The target is a protein-tyrosine-phosphatase from Propionibacteriaceae.

Target sequence: MGLDVVFLCLGNICRSPMGERVALSHVRDTPWAGLVRVTSAGASAEEEGNPMDPRARAALTGRGYDGHTAHVAHRITEAEARRADLIVAAERRHLTALERRGIDLSPDRAVLLTSYVPGARAGSPLPDPWYGAAADFEDTLSVLEAAMPAFLTDLGRRLGGGPRS

Starting minibinder sequence: RPFGTSPSDAERALKRLDFDAEESAYDVAEGGDAEALREFLAEIERLRAEAAALDPSDAEGYKRLNEEALEVHKRFVR

Predicted complex (target, then binder):
């Protein structure tokens, strides 16, 4: 009885591994940390096998997060998607790409990261920092951090919805 | 080594734009903006032609191409 959470972006080298690391750090501070598993994946395979983007890792470690040097980018598999209780996507396009592969993403199972960000416009993306500079990765990290209170509240609600929570 | 100055960076930028354009094509099928998609595809083809014309050692040319790819991304991907 627990939650499998997958952060999803395009290539699984920037936004989704950053989200994974930030989420794991914040989940660790909850009384139900042992019931939550957080991983990350990509909507596409262009970066398959590659490490986390070094700019993403630098931003993470600069704020005291684990840089996860063992990260290996991969396209989300059908099995991963079926196992996930919650997919947190950087962009709607990443979710629709999964749906075209025949993966059922009912609204309760899939959300945008920015749905957890206070004041964010409905449907807005977490912008892709890959094209940018160090400042863009700092911005991504700040948005991810801003999402954590509502994200943790949602995880607690999901865990409390069963007879054993 | 500065990001955006290599042939590999250009390839990755173009692959990212290709994914976004493919998704925009599905959006058009669902009522999205067909003129915007045509402009996006034209910009991608322009960047691809520019990349093909660059000498692999031309770091400044690749830097410029990556900056252009960012502007195309900002213009067409929300």
């Amino acid at each position: 009885m627990g939650l499998d959470v997958v952060f999803l972006c395009l290539g699984n080298i920037c936004r989704s591994p950053m989200g994974e690391r930030v989420a794991l750090s914040h989940v660790r501070d909850t009384p139900w940390a042992g019931l939550v598993r957080v991983t990350s994946a990509g909507a596409s395979a262009e970066e398959e096998g590659n490490p986390m983007d070094p700019r993403a890792r630098a931003a993470l470690t600069g704020r005291g997060y684990d840089g996860h040097t063992a990260h290996v980018a991969h396209r989300i598999t059908e099995a991963e998607a079926r196992r996930a209780d919650l997919i947190v996507a950087a962009e709607r396009r990443h979710l629709t790409a999964l749906e075209r592969r025949g993966i059922d993403l009912s609204p309760d199972r899939a959300v945008l990261l920015t749905s957890y960000v206070p004041g964010a416009r409905a449907g807005s993306p977490l912008p892709d920092p890959w094209y940018g500079a160090a400042a863009d990765f700092e911005d991504t990290l700040s948005v991810l951090e801003a999402a954590m209170p509502a994200f943790l509240t949602d995880l607690g609600r999901r865990l409390g919805g069963g007879p054993r929570s | 080594r500065p990001f955006g100055t290599s042939p590999s960076d250009a390839e990755r930028a173009l692959k990212r734009l290709d994914f976004d354009a493919e998704e925009s094509a599905y959006d058009v099928a669902e009522g999205g903006d067909a003129e915007a998609l045509r402009e996006f595809l034209a910009e991608i083809e322009r960047l691809r032609a520019e990349a093909a014309a660059l000498d692999p050692s031309d770091a400044e040319g690749y830097k410029r191409l990556n900056e252009e790819a960012l502007e195309v991304h900002k213009r067409f991907v929300r």

All structures and binding outcomes described here are computed predictions, not measurements.

What does A34P do to the starting design? It is predicted to be harmless but no help, so the start remains the incumbent, the design to beat. Neither alanine nor proline at this site in the binder's second helix makes steady contact with the target.

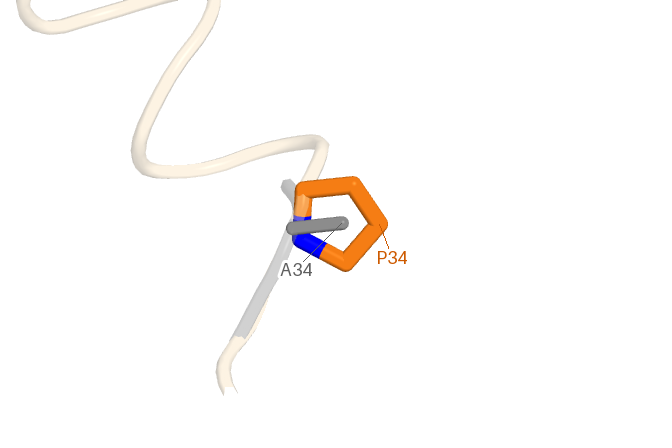
A34P, with no target residue near enough to draw; close-ups show old side chains in gray, new ones in orange and target residues in blue. Each close-up shows one of several predicted models, with close polar atoms joined by dashes; the text follows the consensus of the predictions, so the two can differ.

How does R12I fare? It is predicted to be harmful. Arg12, in the binder's first helix, forms a salt bridge with the target's Glu47 and lies against its Trp130. Isoleucine touches both but has no charge, so the lost bridge is the likely cost.

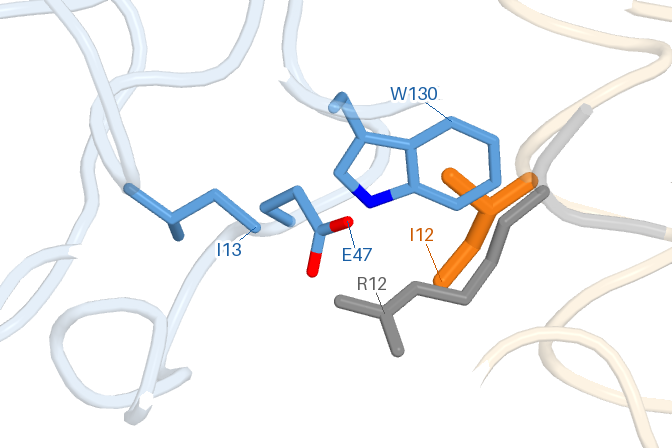
R12I beside the target's Ile13, Glu47 and Trp130.

What follows from F19L? The mutation is predicted to diminish binding. Phe19, also in the first helix, nestles against the target's Leu10, Ser44, His94 and Ala97. Leucine keeps only Leu10 and adds Glu46, suggesting that it is too small to span this site. The binder's Lys15 also loses contact with target Glu46, and its Glu23 loses a hydrogen bond to target Thr96.

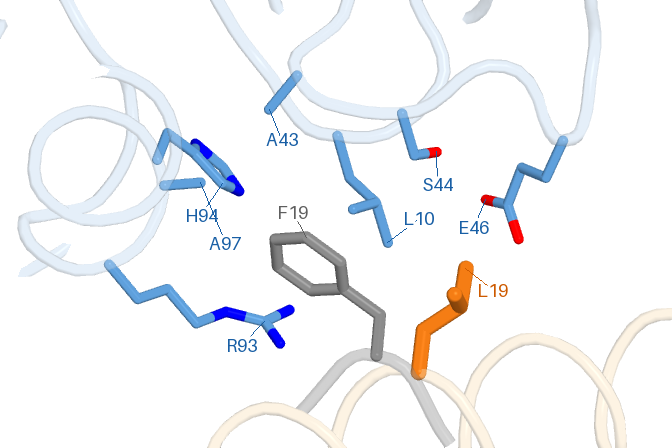
F19L among target residues including Leu10, Ser44, Glu46, His94 and Ala97.

How does R16Y/D27Q compare with the incumbent? It is far inferior by the score. Tyrosine retains binder Arg16's contacts with the target's Leu10, Trp130 and Tyr131 and hydrogen-bonds to its Glu47, but gives up a salt bridge to its Asp128. Further along the first helix, the binder's Gln27 and Asp20 both lack the bridges those positions had with target Arg93. Lost charge pairing probably matters, though neither mutation is tested alone.

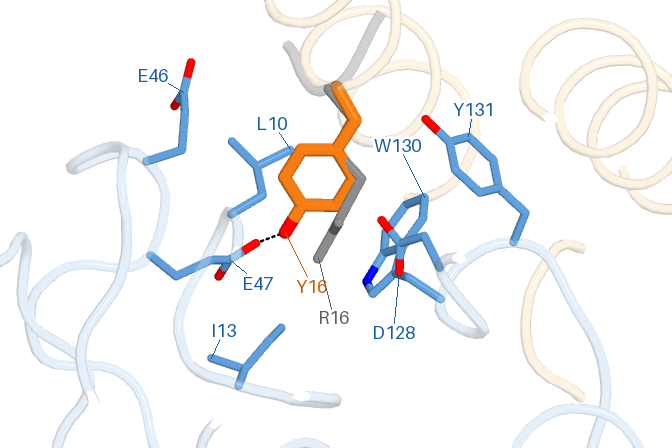
R16Y with target residues including Leu10, Glu47, Asp128, Trp130 and Tyr131.

What is the effect of L17S/F19M? The predicted effect is strongly negative. The binder's Leu17 only grazes target Tyr131, whereas its Phe19 has a broad footprint. The mutant cannot be placed reliably on the target, so its contacts are unknown. Losing the ring or weakening the first helix with serine could each contribute.

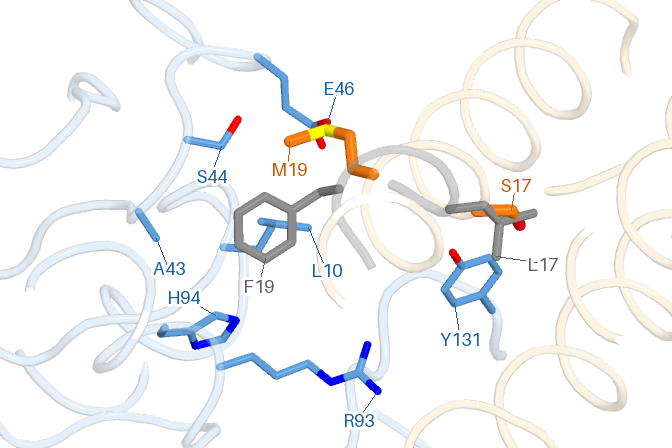
L17S/F19M near target residues including Leu10, Ser44, His94 and Tyr131.

What about A69V, in the binder's third helix? This step is predicted to be harmful. Both alanine and valine rest against the target's Tyr131, so the contacts offer no explanation. Branched valine may fit less comfortably, and it generally suits helices less well.

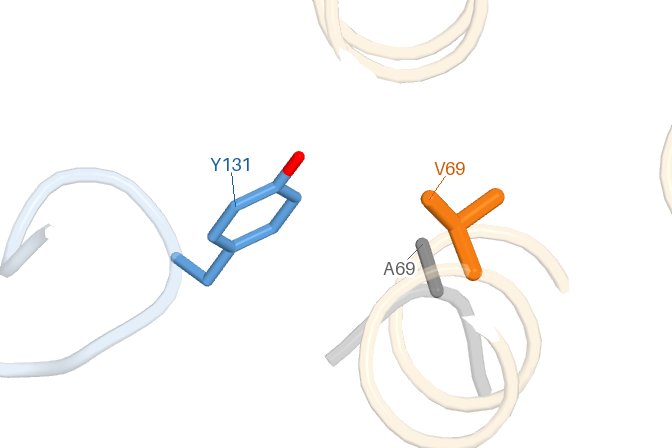
A69V next to the target's Tyr131.

How does F19Q/E23A turn out? It is predicted to diminish binding sharply, and no trustworthy arrangement of the complex emerges. The binder's Glu23 normally touches the target's Arg93, hydrogen-bonds to its Thr96 and forms a salt bridge with its Arg100. Alanine cannot supply those polar links, and glutamine replaces the ring at position 19. Either loss could be responsible.

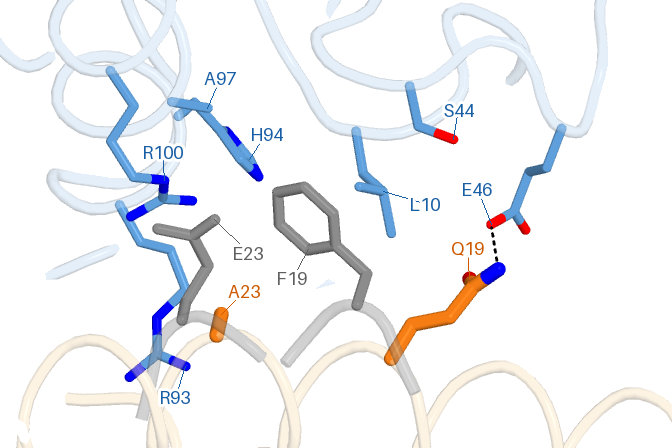
F19Q/E23A with target residues including Leu10, His94, Arg93 and Arg100.

What comes of E23D? The design is inferior by the score. Aspartate forms salt bridges with the target's Arg93 and Arg100, but no longer bonds to its Thr96. Meanwhile the binder's Ser24 loses its hydrogen bond to Arg93, and its Asp27 loses a salt bridge there. The shorter acid seems to engage Arg93 at its neighbors' expense.

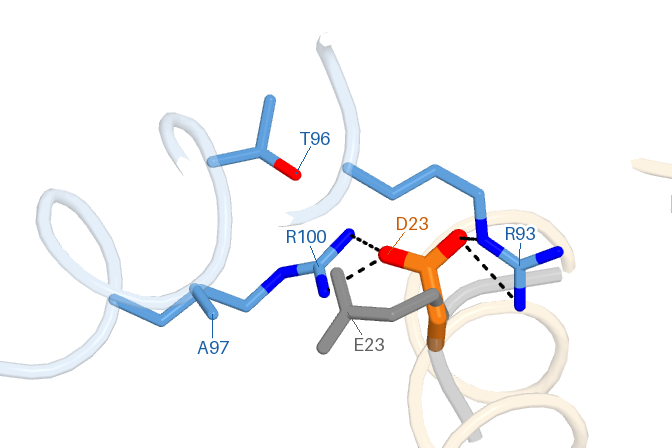
E23D beside the target's Arg93, Thr96, Ala97 and Arg100.

Where does R16E/Y26F land? The pair is predicted to be very harmful, and its placement is too uncertain to read contacts from. Glutamate puts a negative charge where the binder's Arg16 paired with target Asp128, making repulsion plausible. The binder's Tyr26, which leans on target Arg100, loses only a hydroxyl, but its share of the effect is unknown.

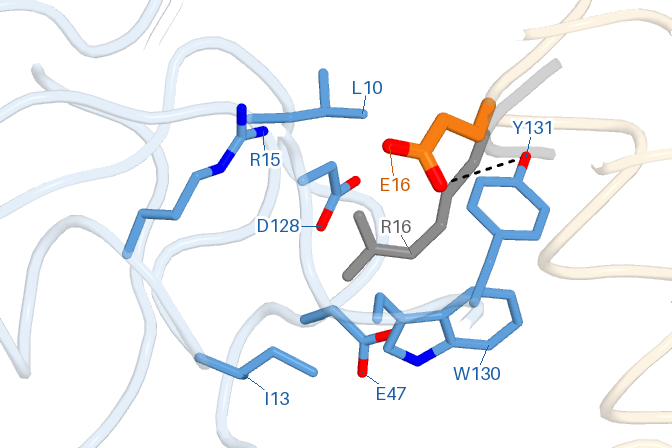
R16E with target residues including Arg15, Asp128, Trp130 and Tyr131.

What does A21Y/D27W change? The predicted effect is about neutral, and the incumbent stays. Binder position 21 has no lasting target contact either way. Trp27 merely brushes target Thr96, and the links from binder positions 24 and 27 to target Arg93 disappear, while the binder's Phe19 gains contact with it. Asp27's salt bridge thus appears dispensable in this setting.

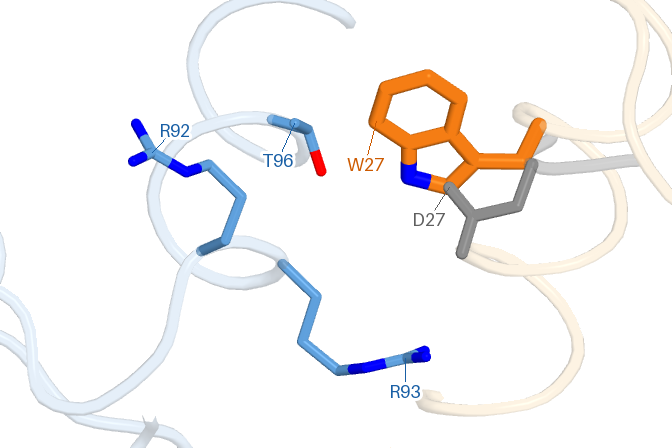
D27W near the target's Arg92, Arg93 and Thr96.

How does F3T perform? It is predicted to be harmless, without displacing the incumbent. Phe3, in a loop near the binder's N-terminus, touches the target's Arg55, Trp130 and Tyr131. Threonine keeps only Arg55 but hydrogen-bonds to it, which may offset the lost aromatic contacts.

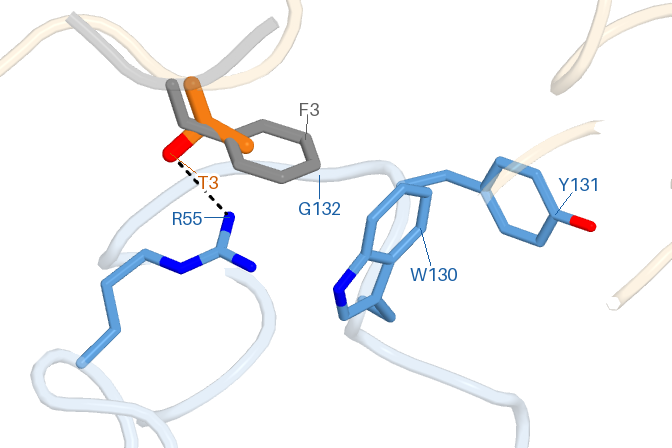
F3T with the target's Arg55, Trp130, Tyr131 and Gly132.

What happens with E23R? The predicted effect is negative. Arginine lies against the target's Arg93 and Ala97 but forfeits the bonds to its Thr96 and Arg100. The binder's Glu30 picks up a salt bridge to Arg100, while its Asp27 loses the one to Arg93. A positive charge probably sits poorly between two target arginines.

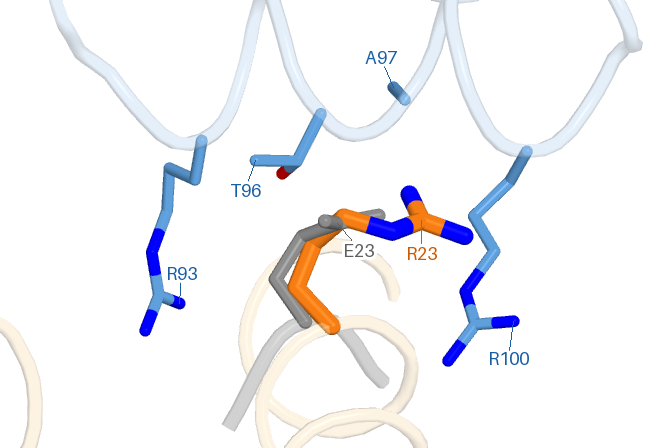
E23R beside the target's Arg93, Thr96, Ala97 and Arg100.

How does D9S/F19I measure up? It is far inferior by the score. Binder position 9 only skims target Trp130, before and after. Ile19 loses all of phenylalanine's partners and touches just target Glu46. The binder's Arg16 also leaves target Leu10, though it gains a salt bridge to target Glu47. The resemblance to F19L points to position 19, without clearing D9S.

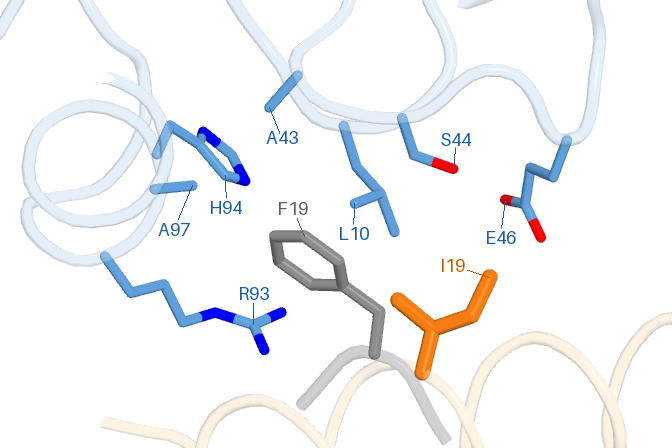
F19I among target residues including Leu10, Ser44, Glu46, His94 and Ala97.

What does Y26I bring? It is predicted to diminish binding. Isoleucine still touches the target's Arg100, but the binder's Glu23 and Asp27 lose their links to target Thr96 and Arg93, respectively. A new bridge from binder Arg16 to target Glu47 apparently does not compensate. A flat ring may support this end of the interface better.

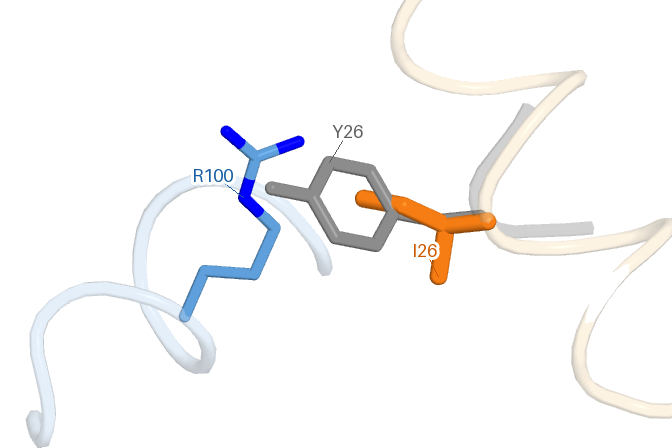
Y26I next to the target's Arg100.

How does L70A fare? It is predicted to be helpful, and this design becomes the incumbent. Leucine and alanine at this third-helix position both touch the target's Tyr131, so the contacts alone do not explain the gain. A smaller side chain may let the helix settle more easily against that ring.

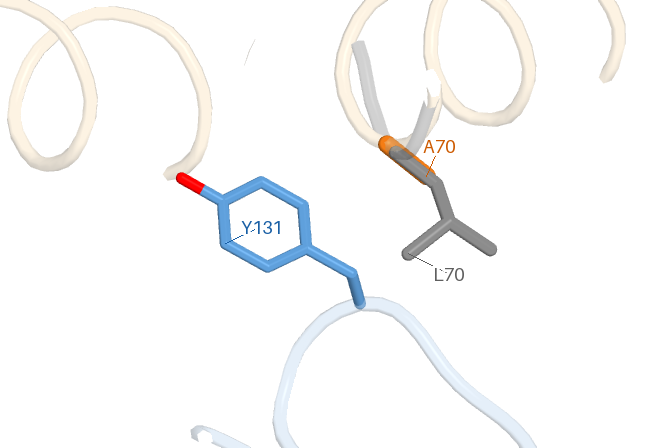
L70A next to the target's Tyr131.

What does R12Y do to the new incumbent? The predicted effect is strongly negative. Like isoleucine before it, tyrosine touches the target's Glu47 and Trp130 without forming the salt bridge. Both results suggest that this position needs its positive charge, and that bulk is no substitute.

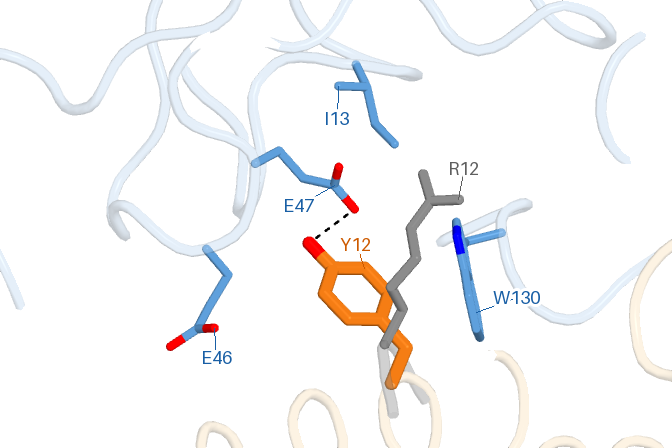
R12Y with the target's Ile13, Glu46, Glu47 and Trp130.

How does F3K/D20I compare? It is inferior by the score. The binder's Lys3 hydrogen-bonds to the backbone of target Trp130 but brings a positive charge close to target Arg55. Ile20 removes an acid near target Glu91, yet sacrifices a salt bridge and a backbone hydrogen bond with target Arg93, and binder Asp27 loses its bridge too. The new repulsion and the lost pairing are both plausible causes.

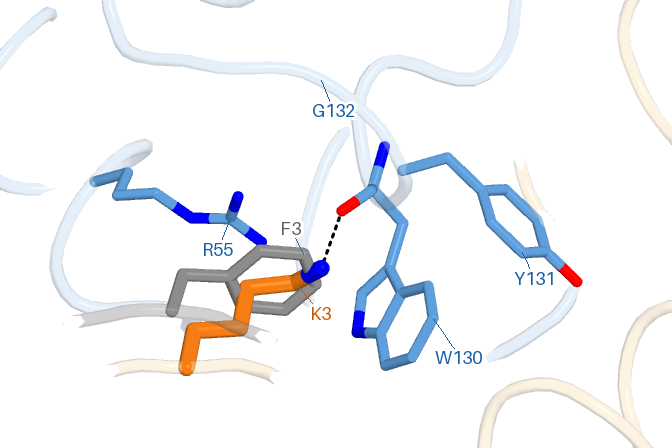
F3K with the target's Arg55, Trp130, Tyr131 and Gly132.

What is the result of F19W/E23Q? The pair is predicted to boost binding and joins L70A in the incumbent. In the L70A design, the binder's Phe19 touches the target's Leu10, Ala43, Ser44, His94 and Ala97; tryptophan keeps them all and adds Arg93. Binder Gln23 replaces the salt bridge to target Arg100 with a hydrogen bond, still touching Arg93 but leaving Thr96 and Ala97. The larger ring may fill its site better, but the credit cannot be divided between the mutations.

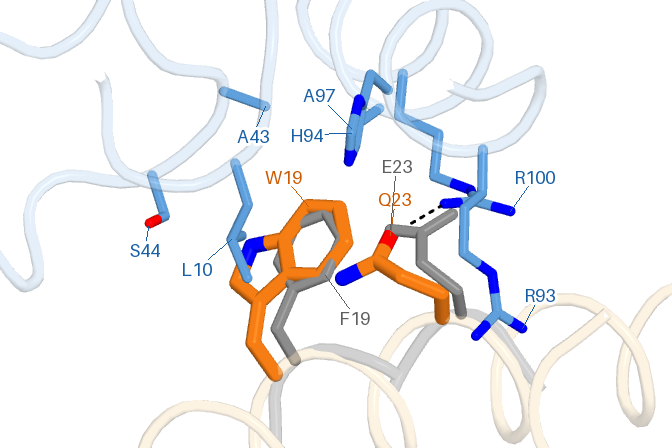
F19W/E23Q with the target's Leu10, Ala43, Ser44, Arg93, His94, Ala97 and Arg100.

The best design overall carries F19W/E23Q/L70A. It is far superior to the start by the score, and its interface is predicted with confidence.

Final sequence: RPFGTSPSDAERALKRLDWDAEQSAYDVAEGGDAEALREFLAEIERLRAEAAALDPSDAEGYKRLNEEAAEVHKRFVR

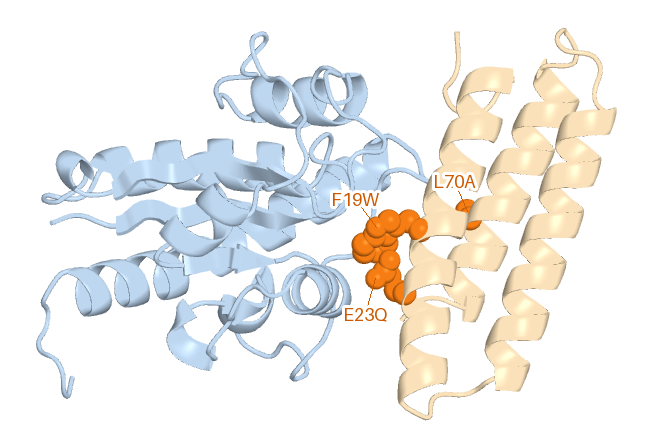
The whole final complex, with the target in pale blue, the binder in pale orange and side chains that differ from the start as orange spheres.

What does this target want from a binder? The predictions favor an interface carried mainly by the first helix, with a large aromatic side chain at position 19 over the target's Leu10, Ser44, His94 and Ala97. They favor arginine at binder position 12, paired with target Glu47. Arginine at 16, paired with target Asp128, also looks worth keeping, although it is changed only alongside other mutations.

Facing the target's Arg93 and Arg100, the favored binder residues are glutamate or glutamine at 23, the latter tested only with Trp19, and tyrosine at 26. Asp20 is supported less directly. In the third helix, alanine at 69 and 70 suits the target's Tyr131. Binder positions 3, 21, 27 and 34 each tolerate at least one substitution.

The predictions argue against smaller, nonaromatic side chains at 19, uncharged replacements at 12, aspartate or arginine at 23, isoleucine at 26 and added bulk at 69.